# Editing a nanobody against Cas2

The target was the CRISPR-associated endoribonuclease Cas2 from Thermosipho.

Target sequence: MRSIKYILVVYDVNEKRINKVHKVLKKYIIWQQNSTFEGNVTQANIKRMIYELNKKINSKEDSILIYFFNSKTVIRKEVDGIEKWNVSSNFI

Starting nanobody, numbered sequentially along the chain: QLQLVESGGGLVQAGGSLRLSCTASGSTLLMGWFRQGPGKEREFVAVIIWSSGSTYYVDSVKGRFTISRDNAKNTLYLQMNSLKSEDTAVYYCAAVGPRRPGEWYWGKGTRVTVSS

Structure prediction before any mutation:
């Protein structure tokens, strides 16, 4: 078992693709309110999840944002797609 | 626009305690505390994921600081115990809202000074 990370995933995905995105996310983490999922996941499964998400989204219309938490910092990373939110850095 | 109002900073002797508060004007996905010490860059202190209550801390404050929330009041707290001189900093409340989840909103900061 490698390191486990806690993540928060926030998404803005077109209605016609949202069910496919949900199917991917539900394999790894827990649905929350406000278009979010969160949970503990290994680094390897994060990579698999991102790979699967990239196959389900339209990079020109959809946005997925992942926050990673650890004992040193909070890291923000966007999955491929259009940037719908103004962000100055991955650390804040 | 999400607004954050902080309070609770002050002068305290080493070994002492302070409690910081921060009230948000609306719903948040994440709230947390960052700090900037003299001559240093702003650094992460602690964060809480609003919906789940899950918390994360920088290693240097684990066991001494406790982040918590009051959902009914939209208020974030930081209980700081066993304070050390290296904890001297301006402490900033920070939050992410649901409408612009990549954008962080910041309070004006509250100064904490730890004297020996």
């Amino acid at each position: 078992m490698r390191s486990i990370k806690y993540i928060l995933v926030v998404y803005d995905v077109n209605e016609k693709r949202i069910n496919k995105v949900h199917k991917v996310l539900k394999k790894y983490i827990i649905w929350q309110q406000n278009s979010t999922f969160e949970g503990n996941v290994t680094q390897a499964n994060i990579k698999r999840m991102i790979y699967e998400l990239n196959k389900k989204i339209n990079s020109k219309e959809d946005s997925i944002l992942i926050y990673f938490f650890n004992s040193k910092t909070v890291i923000r990373k966007e999955v491929d797609g259009i940037e719908k939110w103004n962000v100055s850095s991955n650390f804040i | 626009q999400l607004q954050l109002v902080e309070s609770g900073g002050g002068l305290v002797q080493a070994g002492g305690s302070l409690r910081l508060s921060c009230t948000a004007s609306g719903s948040t996905l994440l709230m947390g505390w960052f700090r900037q010490g003299p001559g240093k860059e702003r650094e992460f202190v602690a964060v809480i994921i609003w919906s789940s209550g899950s918390t994360y801390y920088v290693d240097s404050v684990k066991g001494r600081f406790t982040i918590s929330r009051d959902n009914a009041k939209n208020t974030l707290y930081l209980q700081m115990n066993s304070l050390k001189s290296e904890d001297t900093a301006v402490y900033y409340c920070a939050a992410v809202g649901p409408r612009r989840p990549g954008e962080w909103y910041w309070g004006k900061g509250t100064r904490v000074t730890v004297s020996s």

All structures and binding effects here were computed rather than measured, so they may be mistaken.

## The binder's loops and the target's strands

Trial 1 put methionine in place of both Arg100 and Gly102 in the binder. The arginine had rested on target Trp85, while the glycine skimmed target Leu65, Tyr67 and Arg76, among others. Predicted binding was far weaker, so the starting sequence remained the working design. No reliable pose emerged, perhaps because position 102 had little room for a side chain.

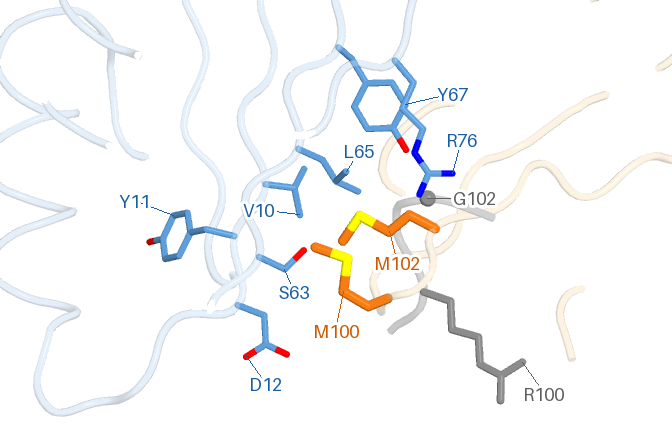
Methionine at binder positions 100 and 102 near target Asp12, Leu65 and Tyr67, with old side chains gray, new ones orange and target residues blue. Here and below, any dashes link polar atoms that lie close in one sampled model; the description keeps to bonds found in a majority of the models.

Trial 2 placed valine at binder Ser51, aspartate at Glu103 and proline at Trp104. On the target, the serine had hydrogen-bonded to Glu38, the glutamate had grazed Asn86, and the tryptophan had covered Tyr67 and Ile92. The set was expected to hurt and was dropped. Valine met target Gln33 and proline met Phe91, but binder Arg99 and Pro101 lost their hold on target Trp85, a possible cause.

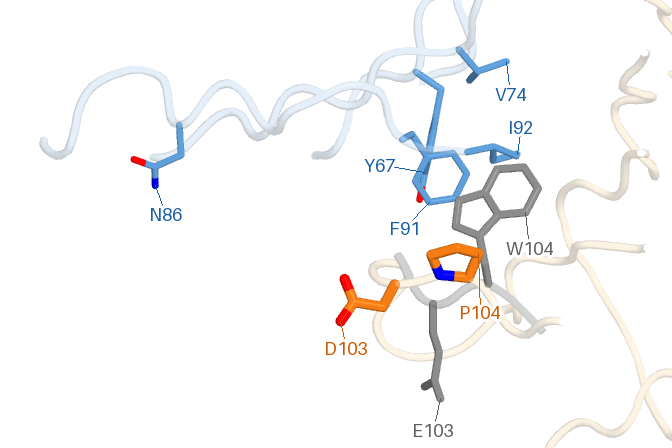
Proline at binder position 104 and aspartate at 103, with target Tyr67, Phe91 and Ile92.

In trial 3, the binder received phenylalanine in place of Leu29 and tryptophan in place of Ile49 and Tyr56. The leucine had touched target Val10, Asn34 and Thr36, and the other two shared target Tyr6 and Phe69. The predicted effect was strongly negative. The nanobody could not be placed with confidence, which may reflect crowding by three larger side chains.

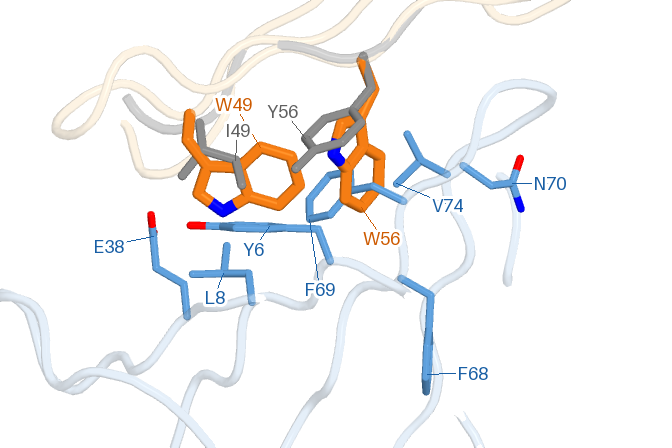
Tryptophan at binder positions 49 and 56, overlaid on the earlier pose beside target Tyr6 and Phe69.

Trial 4 tried isoleucine in place of binder Val47, phenylalanine in place of Ile49 and tryptophan in place of Ser54. Together, the old residues had lain against target Tyr6, Glu38, Phe69 and Val74. These edits were predicted to destabilize the complex greatly. No dependable pose remained, again suggesting too much bulk for this patch.

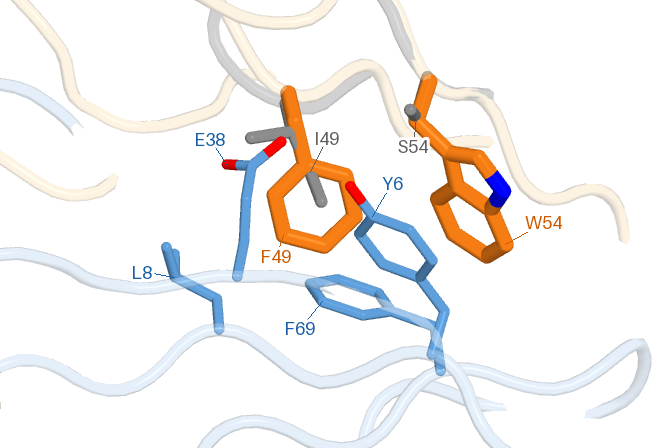
Phenylalanine at binder position 49 and tryptophan at 54, overlaid on the earlier pose near target Tyr6 and Glu38.

Lysine replaced binder Arg99 and valine replaced Pro101 in trial 5. Their backbones had hydrogen-bonded to target Trp85 and Tyr67, respectively, and the proline ring had sat against target Val10, Leu65 and Trp85. The pair was predicted to be very damaging. With the pose uncertain, contacts offered no explanation.

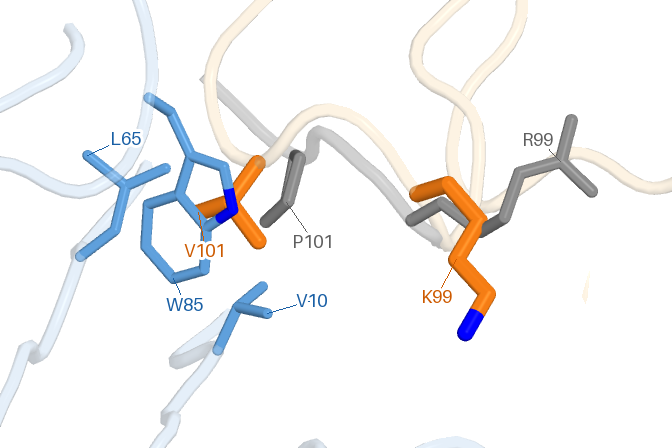
Lysine at binder position 99 and valine at 101, superposed on the earlier pose by target Leu65 and Trp85.

Trial 6 put glutamate in place of binder Ser51, threonine in place of Ser52 and glycine in place of Arg100. Both serines had hydrogen-bonded to target Glu38, and the arginine had touched target Trp85. Predicted binding was much weaker. No convincing pose was found; the new glutamate may have been repelled by the like charge of Glu38.

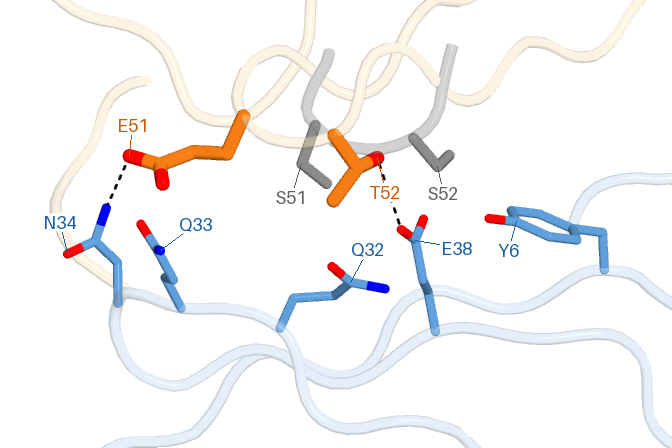
Glutamate at binder position 51 and threonine at 52, with target Gln33 and Glu38.

Trial 7 introduced tyrosine in place of binder Pro98 and Trp104, and isoleucine in place of Arg99. On the target, the proline had brushed Asn34, the tryptophan had met Tyr67 and Ile92, and the arginine's backbone had bonded to Trp85. The predicted effect was negative. The pose was too uncertain to show why.

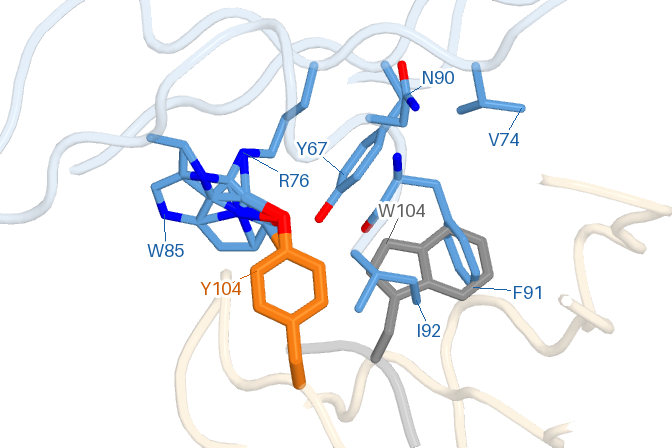
Tyrosine in place of binder Trp104, with target Tyr67, Phe91 and Ile92.

In trial 8, glutamine replaced binder Leu29, tyrosine replaced Pro101 and serine replaced Glu103. The first two had shared target Val10, while the glutamate made only glancing contact with target Asn86. This was expected to hurt badly. No trustworthy pose resulted, possibly because a polar amide and a large ring fitted poorly around the nonpolar valine.

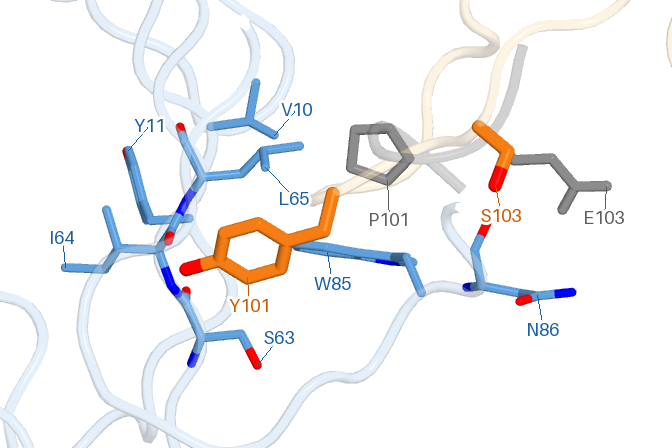
Tyrosine at binder position 101 and serine at 103, overlaid on the earlier pose near target Val10, Leu65 and Asn86.

Trial 9 put isoleucine in place of binder Leu29, arginine in place of Ser51 and glutamate in place of Pro101. The serine had bonded to target Glu38, and the others had leaned on target Val10. Predicted binding was far weaker, leaving the working design unchanged. The pose was unresolved, though burying a charge in the proline's hydrophobic surroundings could have been costly.

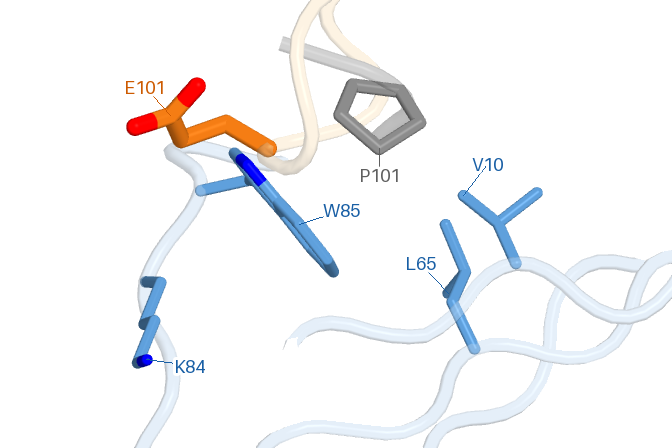
Glutamate in place of binder Pro101, superposed on the earlier pose by target Val10, Leu65 and Trp85.

## Around target Tyr6, Gln33 and Asn34

Trial 10 used valine in place of binder Ser51 and Ser54, and tyrosine in place of Pro98. These had, respectively, bonded to target Glu38, touched Tyr6 and grazed Asn34. The set was predicted to be advantageous, and all three edits entered the working design. Val51 now met target Gln33, Val54 stayed on target Tyr6, and Tyr98 settled against target Asn34. Added packing probably outweighed the lost hydrogen bond, though no edit was isolated. Val51 and Tyr98 had each appeared in a rejected set, so a set's outcome need not apply to every member.

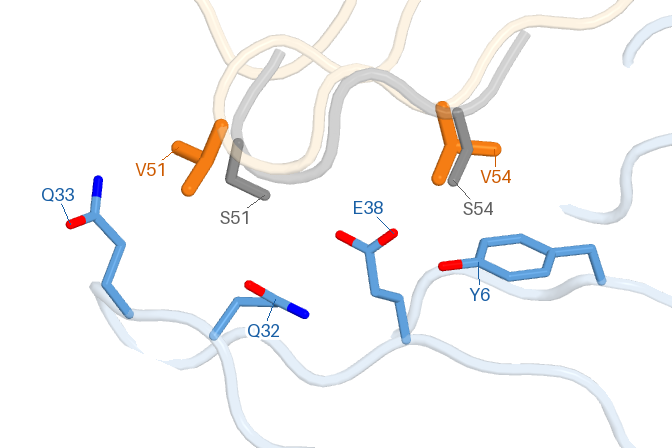
Valine at binder positions 51 and 54, with target Tyr6, Gln33 and Glu38.

Trial 11 put leucine in place of binder Ile49, which had touched target Tyr6, Glu38 and Phe69, and tyrosine in place of Val51, which had touched target Gln33. The pair was expected to hurt and was set aside. Tyrosine kept Gln33, but leucine lost Glu38, and binder Leu29 and Leu30 both left target Leu8. The new shapes may have loosened neighboring packing.

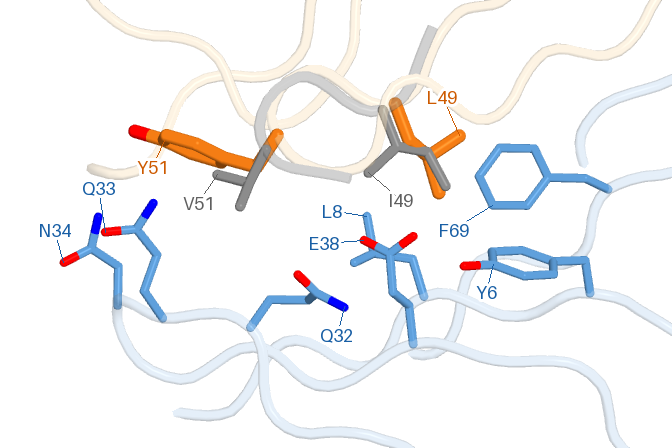
Leucine at binder position 49 and tyrosine at 51, with target Gln33, Glu38 and Phe69.

## Around target Tyr67, Val74 and Arg76

In trial 12, leucine replaced binder Val54, phenylalanine replaced Gly102 and tyrosine replaced Trp104. On the target, the valine had touched Tyr6, the glycine had skimmed Leu65, Tyr67 and Arg76, and the tryptophan had hydrogen-bonded to Tyr67 and rested on it and Ile92. Predicted binding was weaker. Phenylalanine reached target Val10 and Leu65, but the pose shifted, Tyr104 made little contact, and binder Phe44 and Val47 lost packing. Making room for the ring may have cost more than it gained.

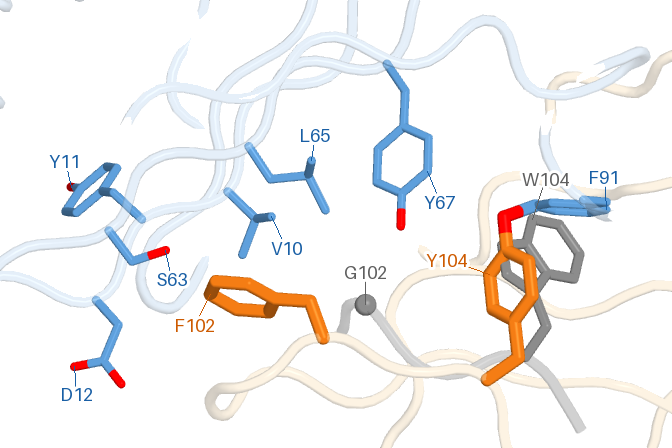
Phenylalanine at binder position 102 and tyrosine at 104, with target Val10, Leu65 and Tyr67.

Trial 13 put phenylalanine in place of binder Leu30, asparagine in place of Pro101 and aspartate in place of Glu103. The leucine had touched target Leu8, Tyr67 and Phe69, the proline had engaged target Val10 and Tyr67, and the glutamate lacked a steady partner. The edits were predicted to stabilize the complex and were carried forward. Phe30 kept leucine's partners and added target Val74. Target Arg76 gained a hydrogen bond from the Asn101 backbone and a salt bridge from Asp103. Broader hydrophobic coverage and charge pairing plausibly both contributed.

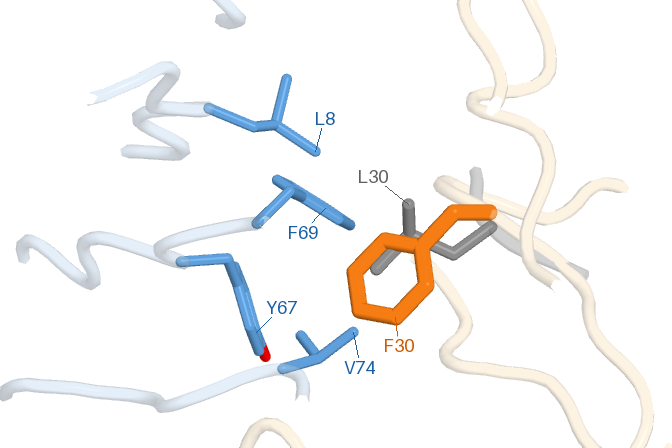
Phenylalanine in place of binder Leu30, among target Leu8, Tyr67, Phe69 and Val74.

Trial 14 tried isoleucine in place of binder Leu29, leucine in place of Phe30 and glycine in place of Arg100. The first had touched target Val10, and the second the hydrophobic patch around Tyr67. By now, the arginine formed a salt bridge with target Asp12 and bonded to the backbone there and at Glu61. The predicted effect was negative, and the working design stood. Isoleucine kept Val10, but leucine fell short of target Val74 and glycine held nothing steadily. Either loss could explain the result.

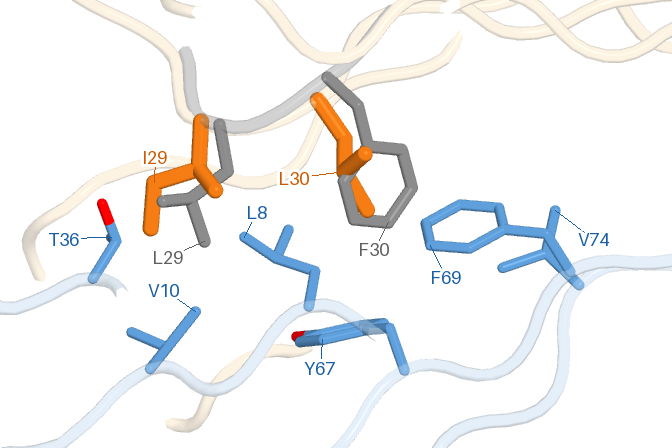
Isoleucine at binder position 29 and leucine at 30, with target Val10, Tyr67 and Val74.

## From target Gln33 across to Phe91

Trial 15 put leucine in place of binder Val51, which had touched target Gln32 and Gln33, and proline in place of Trp104, by then against target Val74 and Phe91. Predicted binding was stronger, so both edits joined the working design. Leucine kept Gln33, proline kept Phe91, and binder Val47 picked up Val74. Proline here had been rejected with trial 2; it may have suited the remodelled loop better, or leucine may have supplied the gain.

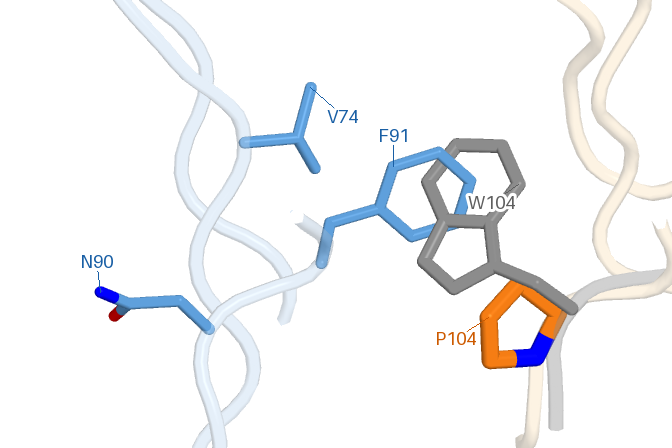
Proline in place of binder Trp104, beside target Val74 and Phe91.

In trial 16, isoleucine replaced binder Phe30, asparagine replaced Arg100 and glutamate replaced Gly102. On the target, the ring had spanned the hydrophobic patch, the arginine had paired with Asp12, and the glycine backbone had bonded to Tyr67 and Arg76. The set was predicted to be highly damaging and was discarded. Asparagine found hydrogen bonds to target Ser63, but the salt bridges to target Asp12 and Arg76 vanished. Isoleucine missed target Val74, and position 102 lost its bond to Tyr67. The new bonds apparently could not compensate.

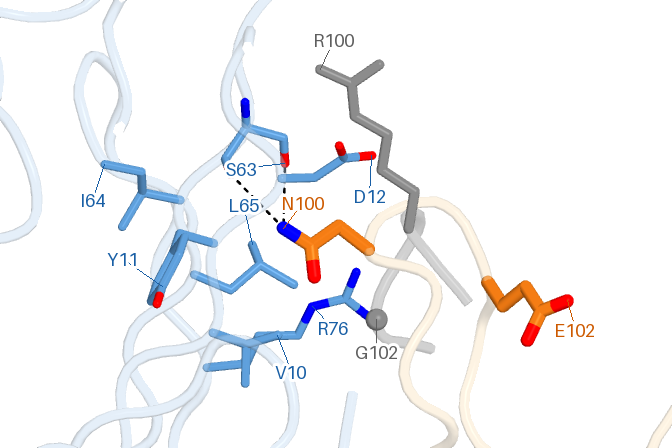
Asparagine at binder position 100 and glutamate at 102, with target Asp12, Ser63 and Arg76.

Trial 17 put glutamate in place of binder Val47, lysine in place of Ser52 and phenylalanine in place of Tyr56. Their target partners had been Phe69 and Val74 for the valine, Glu38 for the serine, and Tyr6, Phe69 and Asn70 for the tyrosine. This was expected to hurt severely. No reliable pose survived, perhaps because a carboxylate now faced nonpolar side chains.

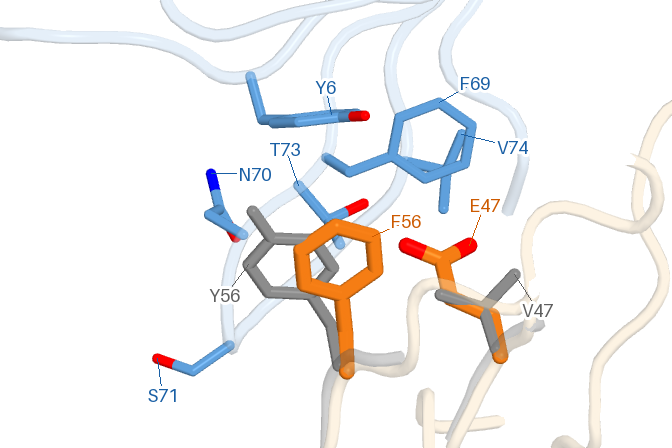
Glutamate at binder position 47 and phenylalanine at 56, overlaid on the earlier pose near target Phe69 and Val74.

Trial 18 used leucine in place of binder Phe30, glycine in place of Asn101 and asparagine in place of Asp103. The ring had touched target Leu8, Tyr67, Phe69, Val74 and Phe91, and the other two had held target Arg76. The edits were predicted to destabilize the complex greatly and were not kept. Leucine retained only Tyr67. Glycine preserved the backbone bond to Arg76, but the salt bridge from position 103 became a hydrogen bond. Thinner packing and the lost charge were likely causes.

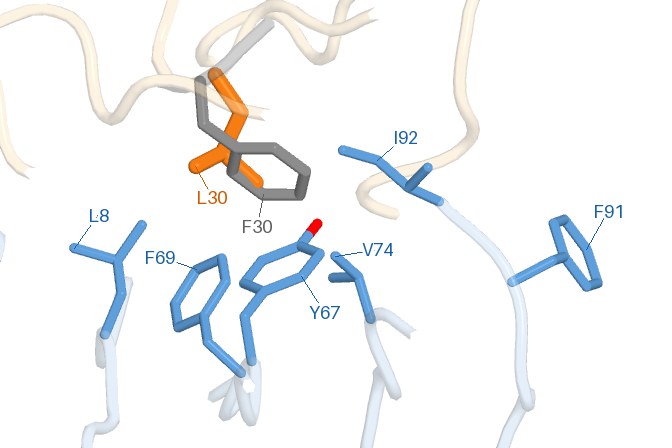
Leucine in place of binder Phe30, with target Leu8, Tyr67, Phe69 and Phe91.

## The whole interface

The best design came from trial 15 and also carried the edits of trials 10 and 13, with leucine superseding valine at position 51. Its predicted binding was far stronger than the starting nanobody's, although confidence in its interface was only moderate.

Final sequence: QLQLVESGGGLVQAGGSLRLSCTASGSTLFMGWFRQGPGKEREFVAVIIWLSGVTYYVDSVKGRFTISRDNAKNTLYLQMNSLKSEDTAVYYCAAVGYRRNGDPYWGKGTRVTVSS

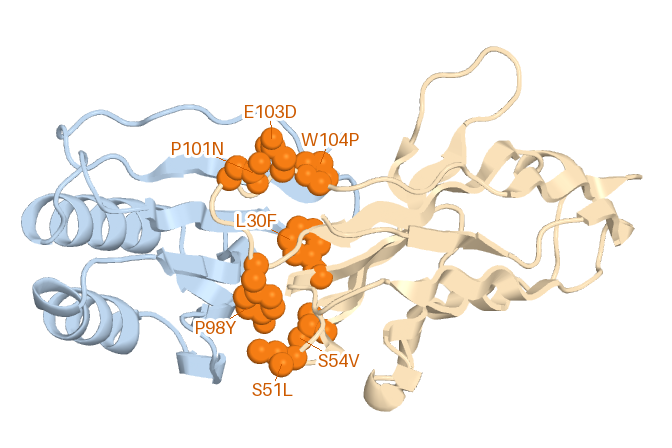
The final complex, with the target pale blue, the binder pale orange and side chains that differ from the start as orange spheres.

The predictions favored a binder that covered the target's hydrophobic strands. Phenylalanine at position 30 spanned target Leu8, Tyr67, Phe69, Val74 and Phe91, supported by binder Leu29, Phe44, Val47, Ile49 and Tyr56. Around this center, they favored modest nonpolar side chains at 51, 54 and 104, and tyrosine at 98. The preferred polar anchors were Ser52 bonding to target Glu38, a positive Arg100 against target Asp12, and a negative Asp103 against target Arg76, which the backbones of binder Asn101 and Gly102 also held.

Because edits always came in groups, conclusions about single positions remained tentative. With that caveat, the predictions favored keeping glycine at binder position 102 and preserving both salt bridges, while avoiding aromatic bulk at 49, charges at 47, 51 or 52, and smaller side chains at 30.